# Designing a minibinder against a UspA domain protein

This site asks a binder to satisfy several kinds of chemistry at once: an exposed strand edge offers backbone hydrogen bonds, a neighboring helix presents greasy leucines, and charged side chains surround both. The target is a UspA domain-containing protein from Thermoleophilia, possibly one domain of it, and the binder has 93 residues. All structures are computed, and changes in binding reflect how a structure prediction model rates each variant's interface rather than any measurement.

Target sequence: MSVQRHSRVLIVARRTADSPQLIGAVARRAREGPCNFTLLVPAFPRGFHQVAGPVTPGQRAAERRIAAAVPELSRAAGAEVVAVVGAPEPLVAVRDALDLLGFDEVIVSMLPAHASRWLQLALPRKIRALGVPVTEVVAPGLPAGPLPAA

Starting binder: MRPDARVARRPDGVSVILVAEGDRYFALKANRDGRPRMAEIKAPERFLAGFGFEEPSEEEADRAIDELEEALRRYPDPEVERRFREFKRRRRR

Each design makes substitutions in the best design so far, initially the starting binder, and is compared with it.

Design 1. Changing arginine 46 to proline and glutamate 54 to arginine leaves the binder about as likely to bind, by the model. Arg46, in the binder's first helix, forms a salt bridge with target Glu80, whereas proline only rests against it. Loop position 54 makes no lasting contact either way. The bridge appears dispensable here, and neither substitution is kept.

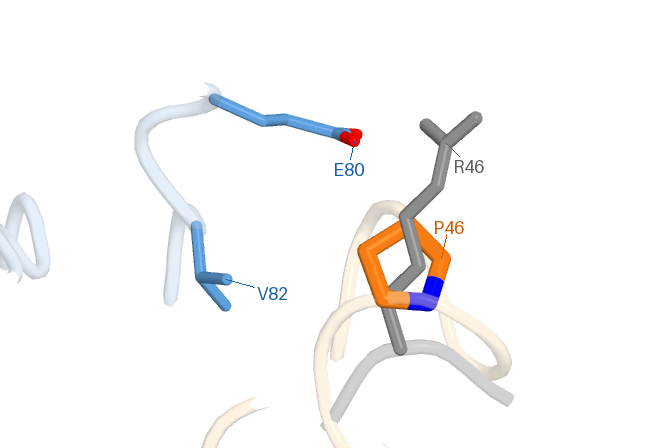
Arginine 46 to proline near target Glu80 and Val82, with the old side chain gray, the new one orange and target residues blue. Here and below, any dashes link polar atoms that lie close in one sampled model; only those that persist from model to model count as bonds in the text.

Design 2. The calculation is indifferent to arginine 10 to tyrosine with valine 14 to arginine. On the binder's first strand, Arg10 touches target Leu101 and hydrogen bonds to its backbone, but lies near the like-charged Arg8. Tyrosine removes that repulsion and makes both kinds of contact with Leu100 and Leu101. On the second strand, Val14 grazes Leu100, while arginine bonds to the backbone of Leu98. These apparent gains bring no advantage, and the pair is dropped.

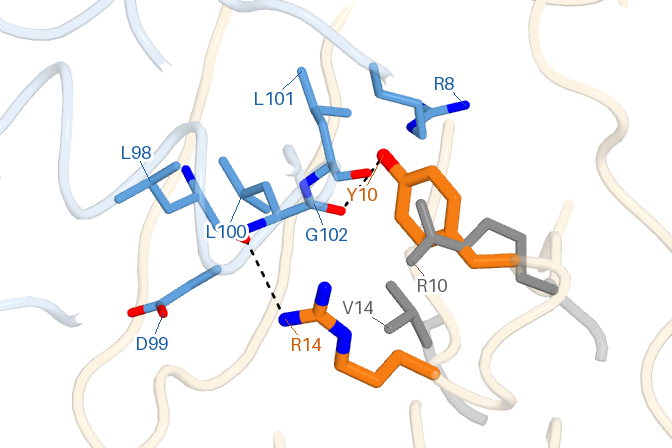
Arginine 10 to tyrosine and valine 14 to arginine, with target Arg8 and Leu98 through Gly102.

Design 3. Arginine 10 to phenylalanine with lysine 29 to leucine is neither favored nor disfavored by the calculation. Phe10 lies against target Leu100 and Leu101 without the hydrogen bond. On the third strand, Lys29 leans on Leu100, but leucine only brushes Asp99. The binder shifts, its Asp33 pairing with target Arg95 while its Asn31 leaves Asp99. Gains and losses may cancel, and the starting binder stays.

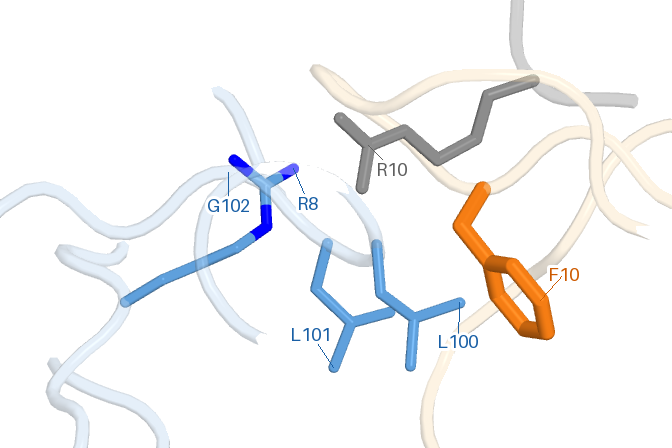
Arginine 10 to phenylalanine, with target Arg8, Leu100, Leu101 and Gly102.

Design 4. With arginine 37 to aspartate and alanine 39 to proline, the binder is less likely to bind, by the model. Both sit on the fourth strand, where Arg37 pairs with target Asp96 and Ala39 lightly touches Val84, Val85 and Leu100. The variant has no reliable placement and is discarded. Aspartate could repel Asp96, and proline could distort the strand.

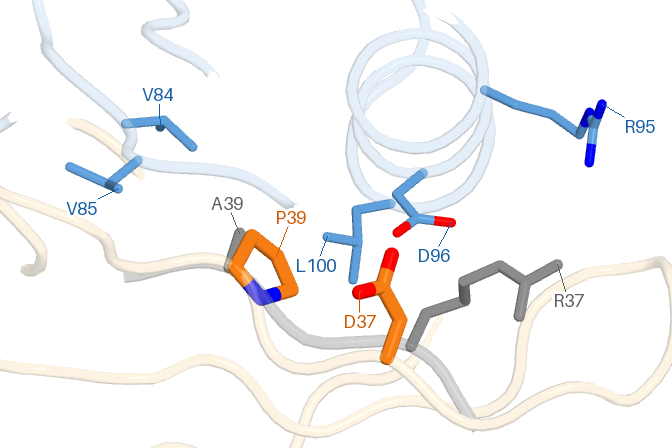
Arginine 37 to aspartate and alanine 39 to proline, laid onto the earlier pose beside target Val84, Val85, Arg95, Asp96 and Leu100.

Design 5. Arginine 24 to methionine plus glutamate 54 to glutamine makes little difference to the calculation. Neither position, on the third strand and in a loop respectively, holds a steady target contact before or after. The binder nevertheless shifts, bringing its Ala39 against target Phe48 and breaking its Lys42 salt bridge to Glu63. The pair is not kept.

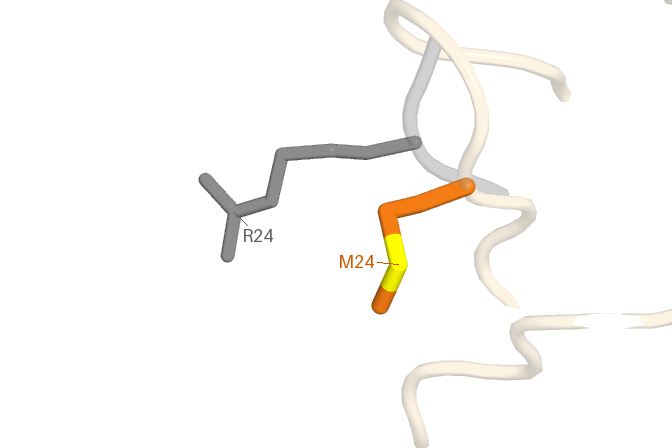
Arginine 24 to methionine, with the old binder laid onto the new pose and no target residue near enough to draw.

Design 6. The calculation disfavors lysine 29 to glutamate combined with alanine 39 to serine. The original residues both touch target Leu100, but the model cannot place the variant with confidence. An acid near target Asp99 and a hydroxyl in greasy surroundings are both plausible costs. Both are dropped.

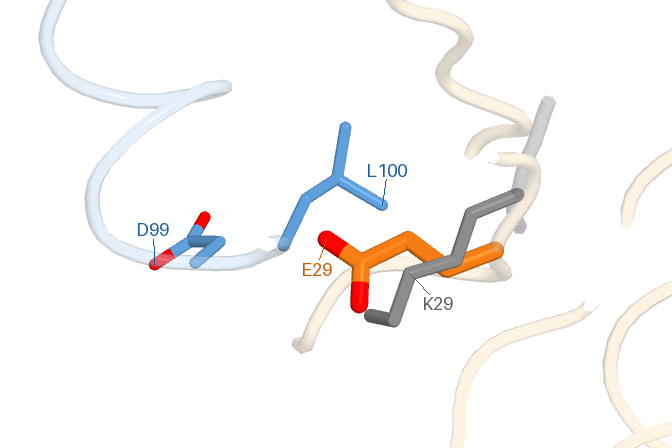
Lysine 29 to glutamate, with target Asp99 and Leu100.

Design 7. Arginine 24 to leucine with isoleucine 41 to valine makes binding less likely, by the model. Arg24 has no stable contact, while Ile41, on the fourth strand, sits against target Val84. The shorter valine may cover Val84 less well, though the variant's placement is too uncertain to tell. The starting binder remains.

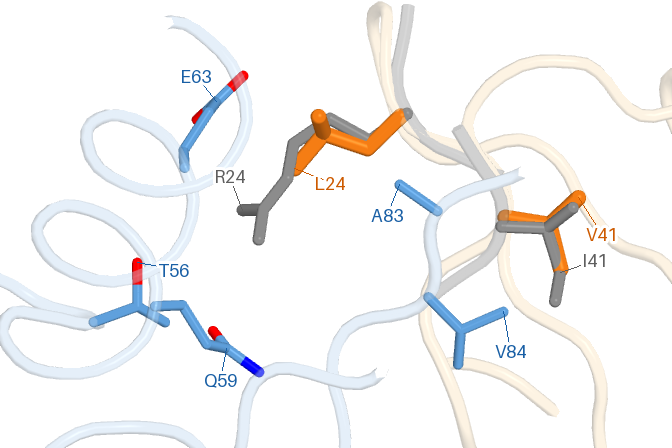
Arginine 24 to leucine and isoleucine 41 to valine, laid onto the earlier pose near target Glu63, Ala83 and Val84.

Design 8. Arginine 10 to methionine and glutamate 40 to arginine are together disfavored by the calculation, and are set aside. No dependable pose emerges. Binder Glu40 bonds to target Val85 backbone to backbone, which arginine could also do, and Arg10 has already proved replaceable by aromatic residues. The contacts do not explain this result.

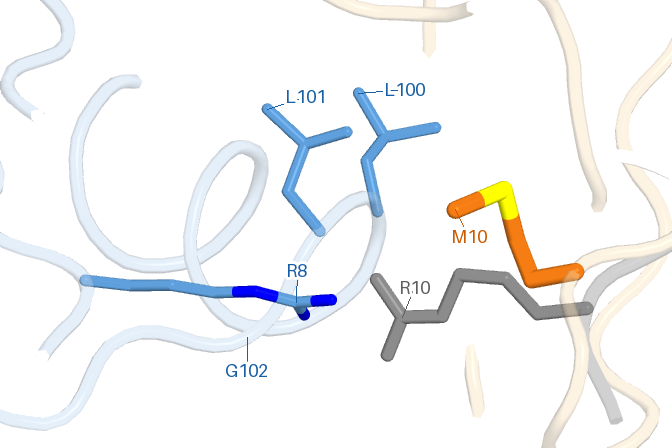
Arginine 10 to methionine, laid onto the earlier pose with target Arg8, Leu100, Leu101 and Gly102.

Design 9. A binder carrying lysine 29 to arginine and asparagine 31 to glutamine is less likely to bind, by the model. These third-strand neighbors originally meet target Leu100 and Asp99, with Asn31 hydrogen bonding to the aspartate. The substitutions conserve chemistry but add length, which may fit poorly here. The variant finds no convincing position and is dropped.

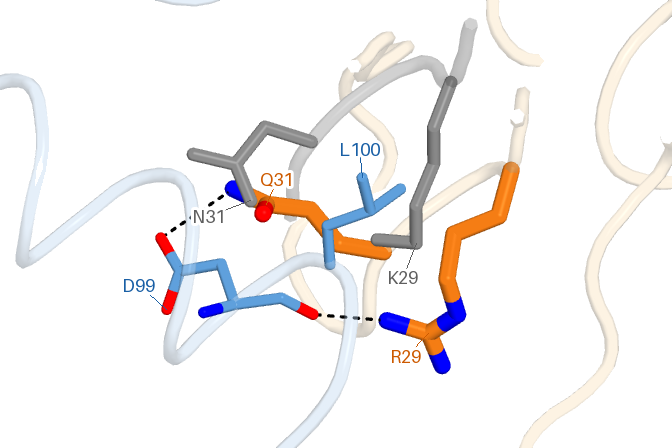
Lysine 29 to arginine and asparagine 31 to glutamine, with target Asp99 and Leu100.

Design 10. Arginine 10 to glutamine with lysine 29 to glutamate is disfavored by the calculation. The original side chains rest on target Leu101 and Leu100, and the variant cannot be placed reliably. Glu29 recurs from design 6, which casts suspicion on an acid near target Asp99, although it is never tested alone. Neither substitution is kept.

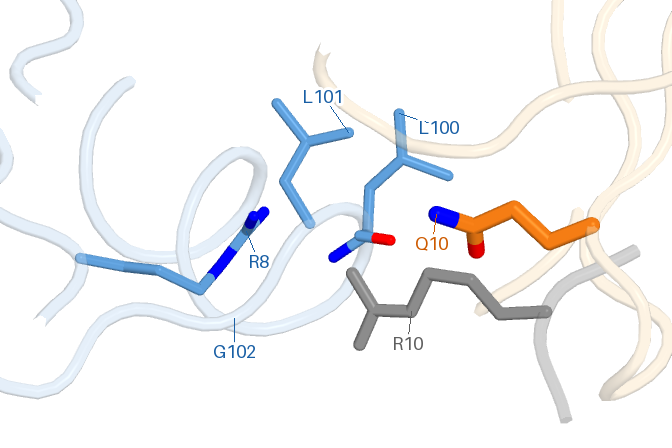
Arginine 10 to glutamine, with target Arg8, Leu100, Leu101 and Gly102.

Design 11. Alanine 39 to isoleucine with phenylalanine 47 to tyrosine makes the binder far more likely to bind, by the model. Where alanine only skims the target, Ile39 nestles against Val84, Ala97, Leu100 and Leu101. In the first helix, Tyr47 keeps phenylalanine's contact with Leu101 and adds Val82. The pose shifts, and binder Arg10 gains hydrogen bonds to the backbone of Asp99 and Leu100 while Asn31 loses its bond to Asp99. Fuller burial of the greasy patch between strand and helix probably explains the gain, though neither substitution can be credited alone. This becomes the best design so far.

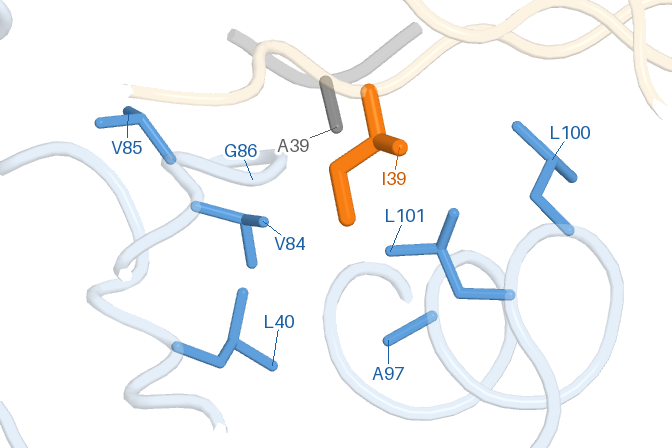
Alanine 39 to isoleucine among target Leu40, Val84, Val85, Gly86, Ala97, Leu100 and Leu101.

Design 12. The calculation strongly disfavors arginine 32 to phenylalanine with arginine 37 to asparagine. Binder Arg32, in a loop, lies against target Arg95 and forms a salt bridge with Asp99, whereas phenylalanine makes no steady contact. Asn37 still touches Asp96 and Leu100 but loses the bridge to Asp96. This acidic helix face seems to need positive partners, and design 11 stands.

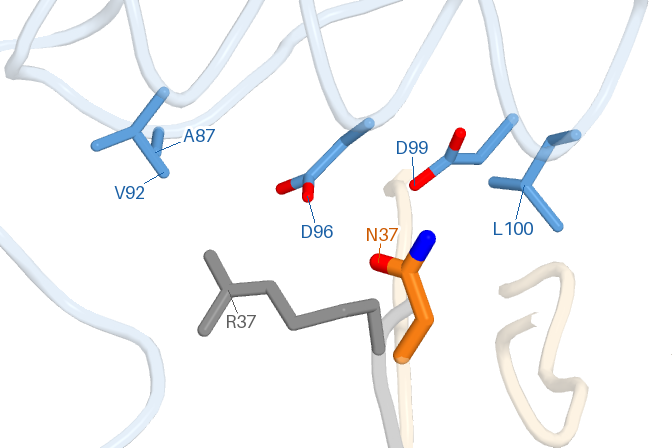
Arginine 37 to asparagine, with target Ala87, Val92, Asp96, Asp99 and Leu100.

Design 13. After asparagine 31 to phenylalanine and arginine 46 to glutamate, binding is much less likely, by the model. The binder takes a different pose, with Phe31 against target Arg95 as well as Asp99. Glu46 loses Glu80 and only grazes target Gln50. Since design 1 tolerates losing that salt bridge, repulsion from Glu80 or the bulk of Phe31 is a likelier cause. Both are discarded.

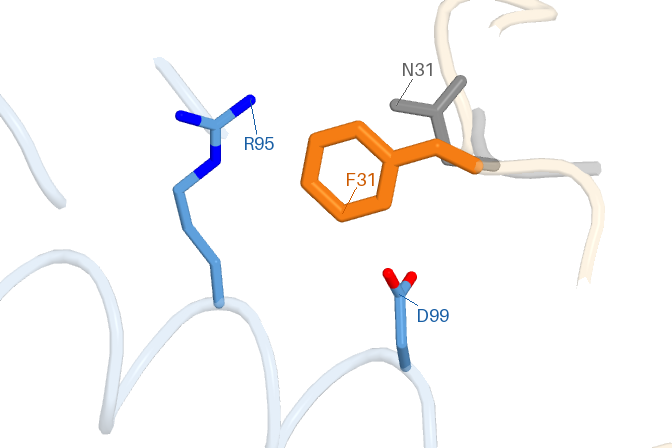
Asparagine 31 to phenylalanine beside target Arg95 and Asp99, with the old binder laid onto the new pose.

Design 14. Lysine 29 to serine together with arginine 46 to glutamine is disfavored by the calculation. Serine hardly reaches target Leu100, and Gln46 replaces the salt bridge to Glu80 with a hydrogen bond. Elsewhere, binder Ile41 leaves Val84, while Val16 meets Leu100 and Arg37 pairs with Asp99. The lost packing may outweigh these gains, and design 11 remains the best design so far.

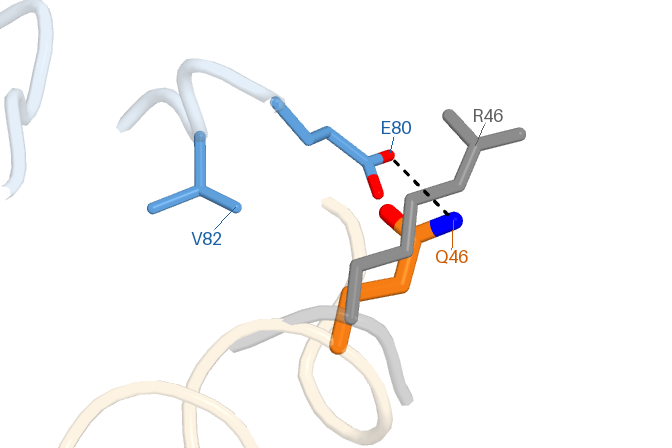
Arginine 46 to glutamine, with target Glu80 and Val82.

Design 15. With glycine 50 to leucine and phenylalanine 51 to glutamine, the binder is more likely to bind, by the model. Both lie in the first helix. Gly50 scarcely touches target Asn36, whereas leucine rests on Glu80. Phe51 lies against Asn36 and Val82, while glutamine hydrogen bonds to Arg8 and Asn36. Binder Val14 gains contact with Leu101, and Arg10 gives up its bonds to Asp99 and Leu100. An amide plausibly suits this polar rim better than a ring, and leucine may also steady the helix. Both are carried forward.

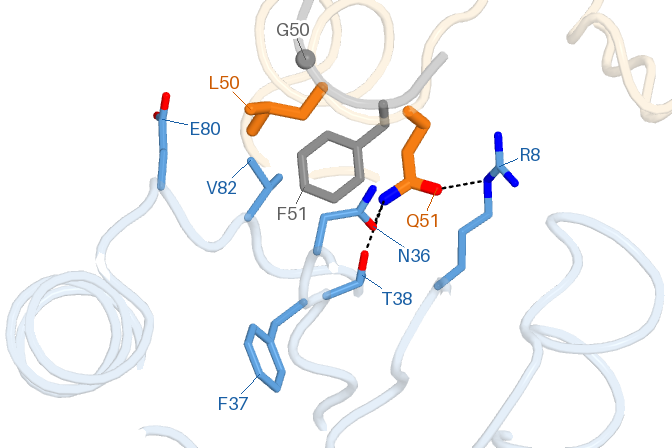
Phenylalanine 51 to glutamine and glycine 50 to leucine, with target Arg8, Asn36, Thr38, Glu80 and Val82.

Design 16. The calculation disfavors asparagine 31 to lysine with leucine 50 to arginine. Lys31 keeps the contact with target Asp99 and adds a salt bridge to Asp96. Arg50 still rests on Glu80 and gains a backbone hydrogen bond with Asn36. Meanwhile binder Val14 leaves Leu101 and Arg10 rearranges its bonds. The contacts give no clear reason for the decline, and the pair is dropped.

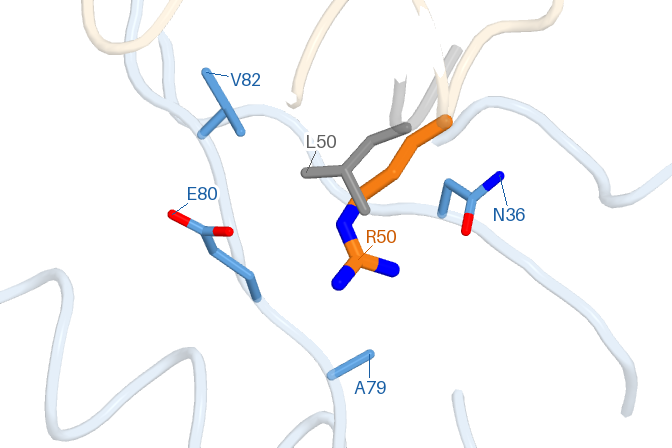
Leucine 50 to arginine, with target Asn36, Ala79, Glu80 and Val82.

The best overall is design 15, which carries Ile39, Tyr47, Leu50 and Gln51. It has a confidently predicted interface and is far more likely to bind than the starting binder, by the model.

Final binder: MRPDARVARRPDGVSVILVAEGDRYFALKANRDGRPRMIEIKAPERYLALQGFEEPSEEEADRAIDELEEALRRYPDPEVERRFREFKRRRRR

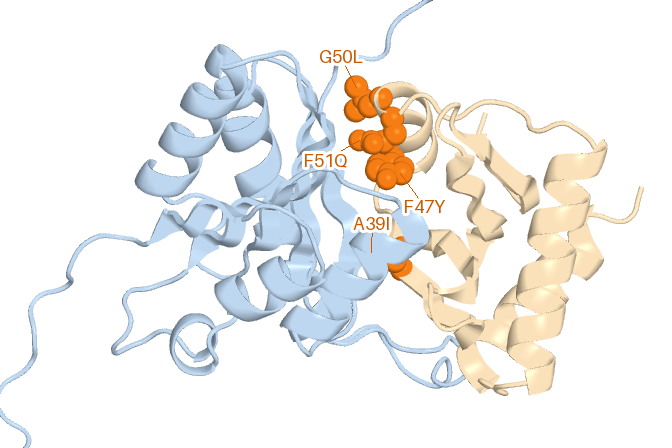
The final complex, with the target pale blue, the binder pale orange and side chains that differ from the start as orange spheres.

The predictions favor a binder whose fourth strand pairs with the target's strand edge, through the backbone of positions 40 and 42 to target Val85 and Ala83. Beside that pairing, they favor substantial hydrophobic side chains: Ile39 and Ile41 over target Val84 and its surroundings, and the aromatic Tyr47 across Val82 and Leu101. Around this core, they favor binder Arg32 and Arg37 facing target Asp99 and Asp96, Lys29 along Leu100, Leu50 against Glu80, and the polar Gln51 toward Arg8 and Asn36.

The calculation disfavors designs with acids at binder positions 29, 37 or 46, proline or serine at 39, a shorter side chain at 41, or anything tried that is larger than asparagine at 31. Because every substitution comes in a pair, these cautions apply most firmly to the combinations tested.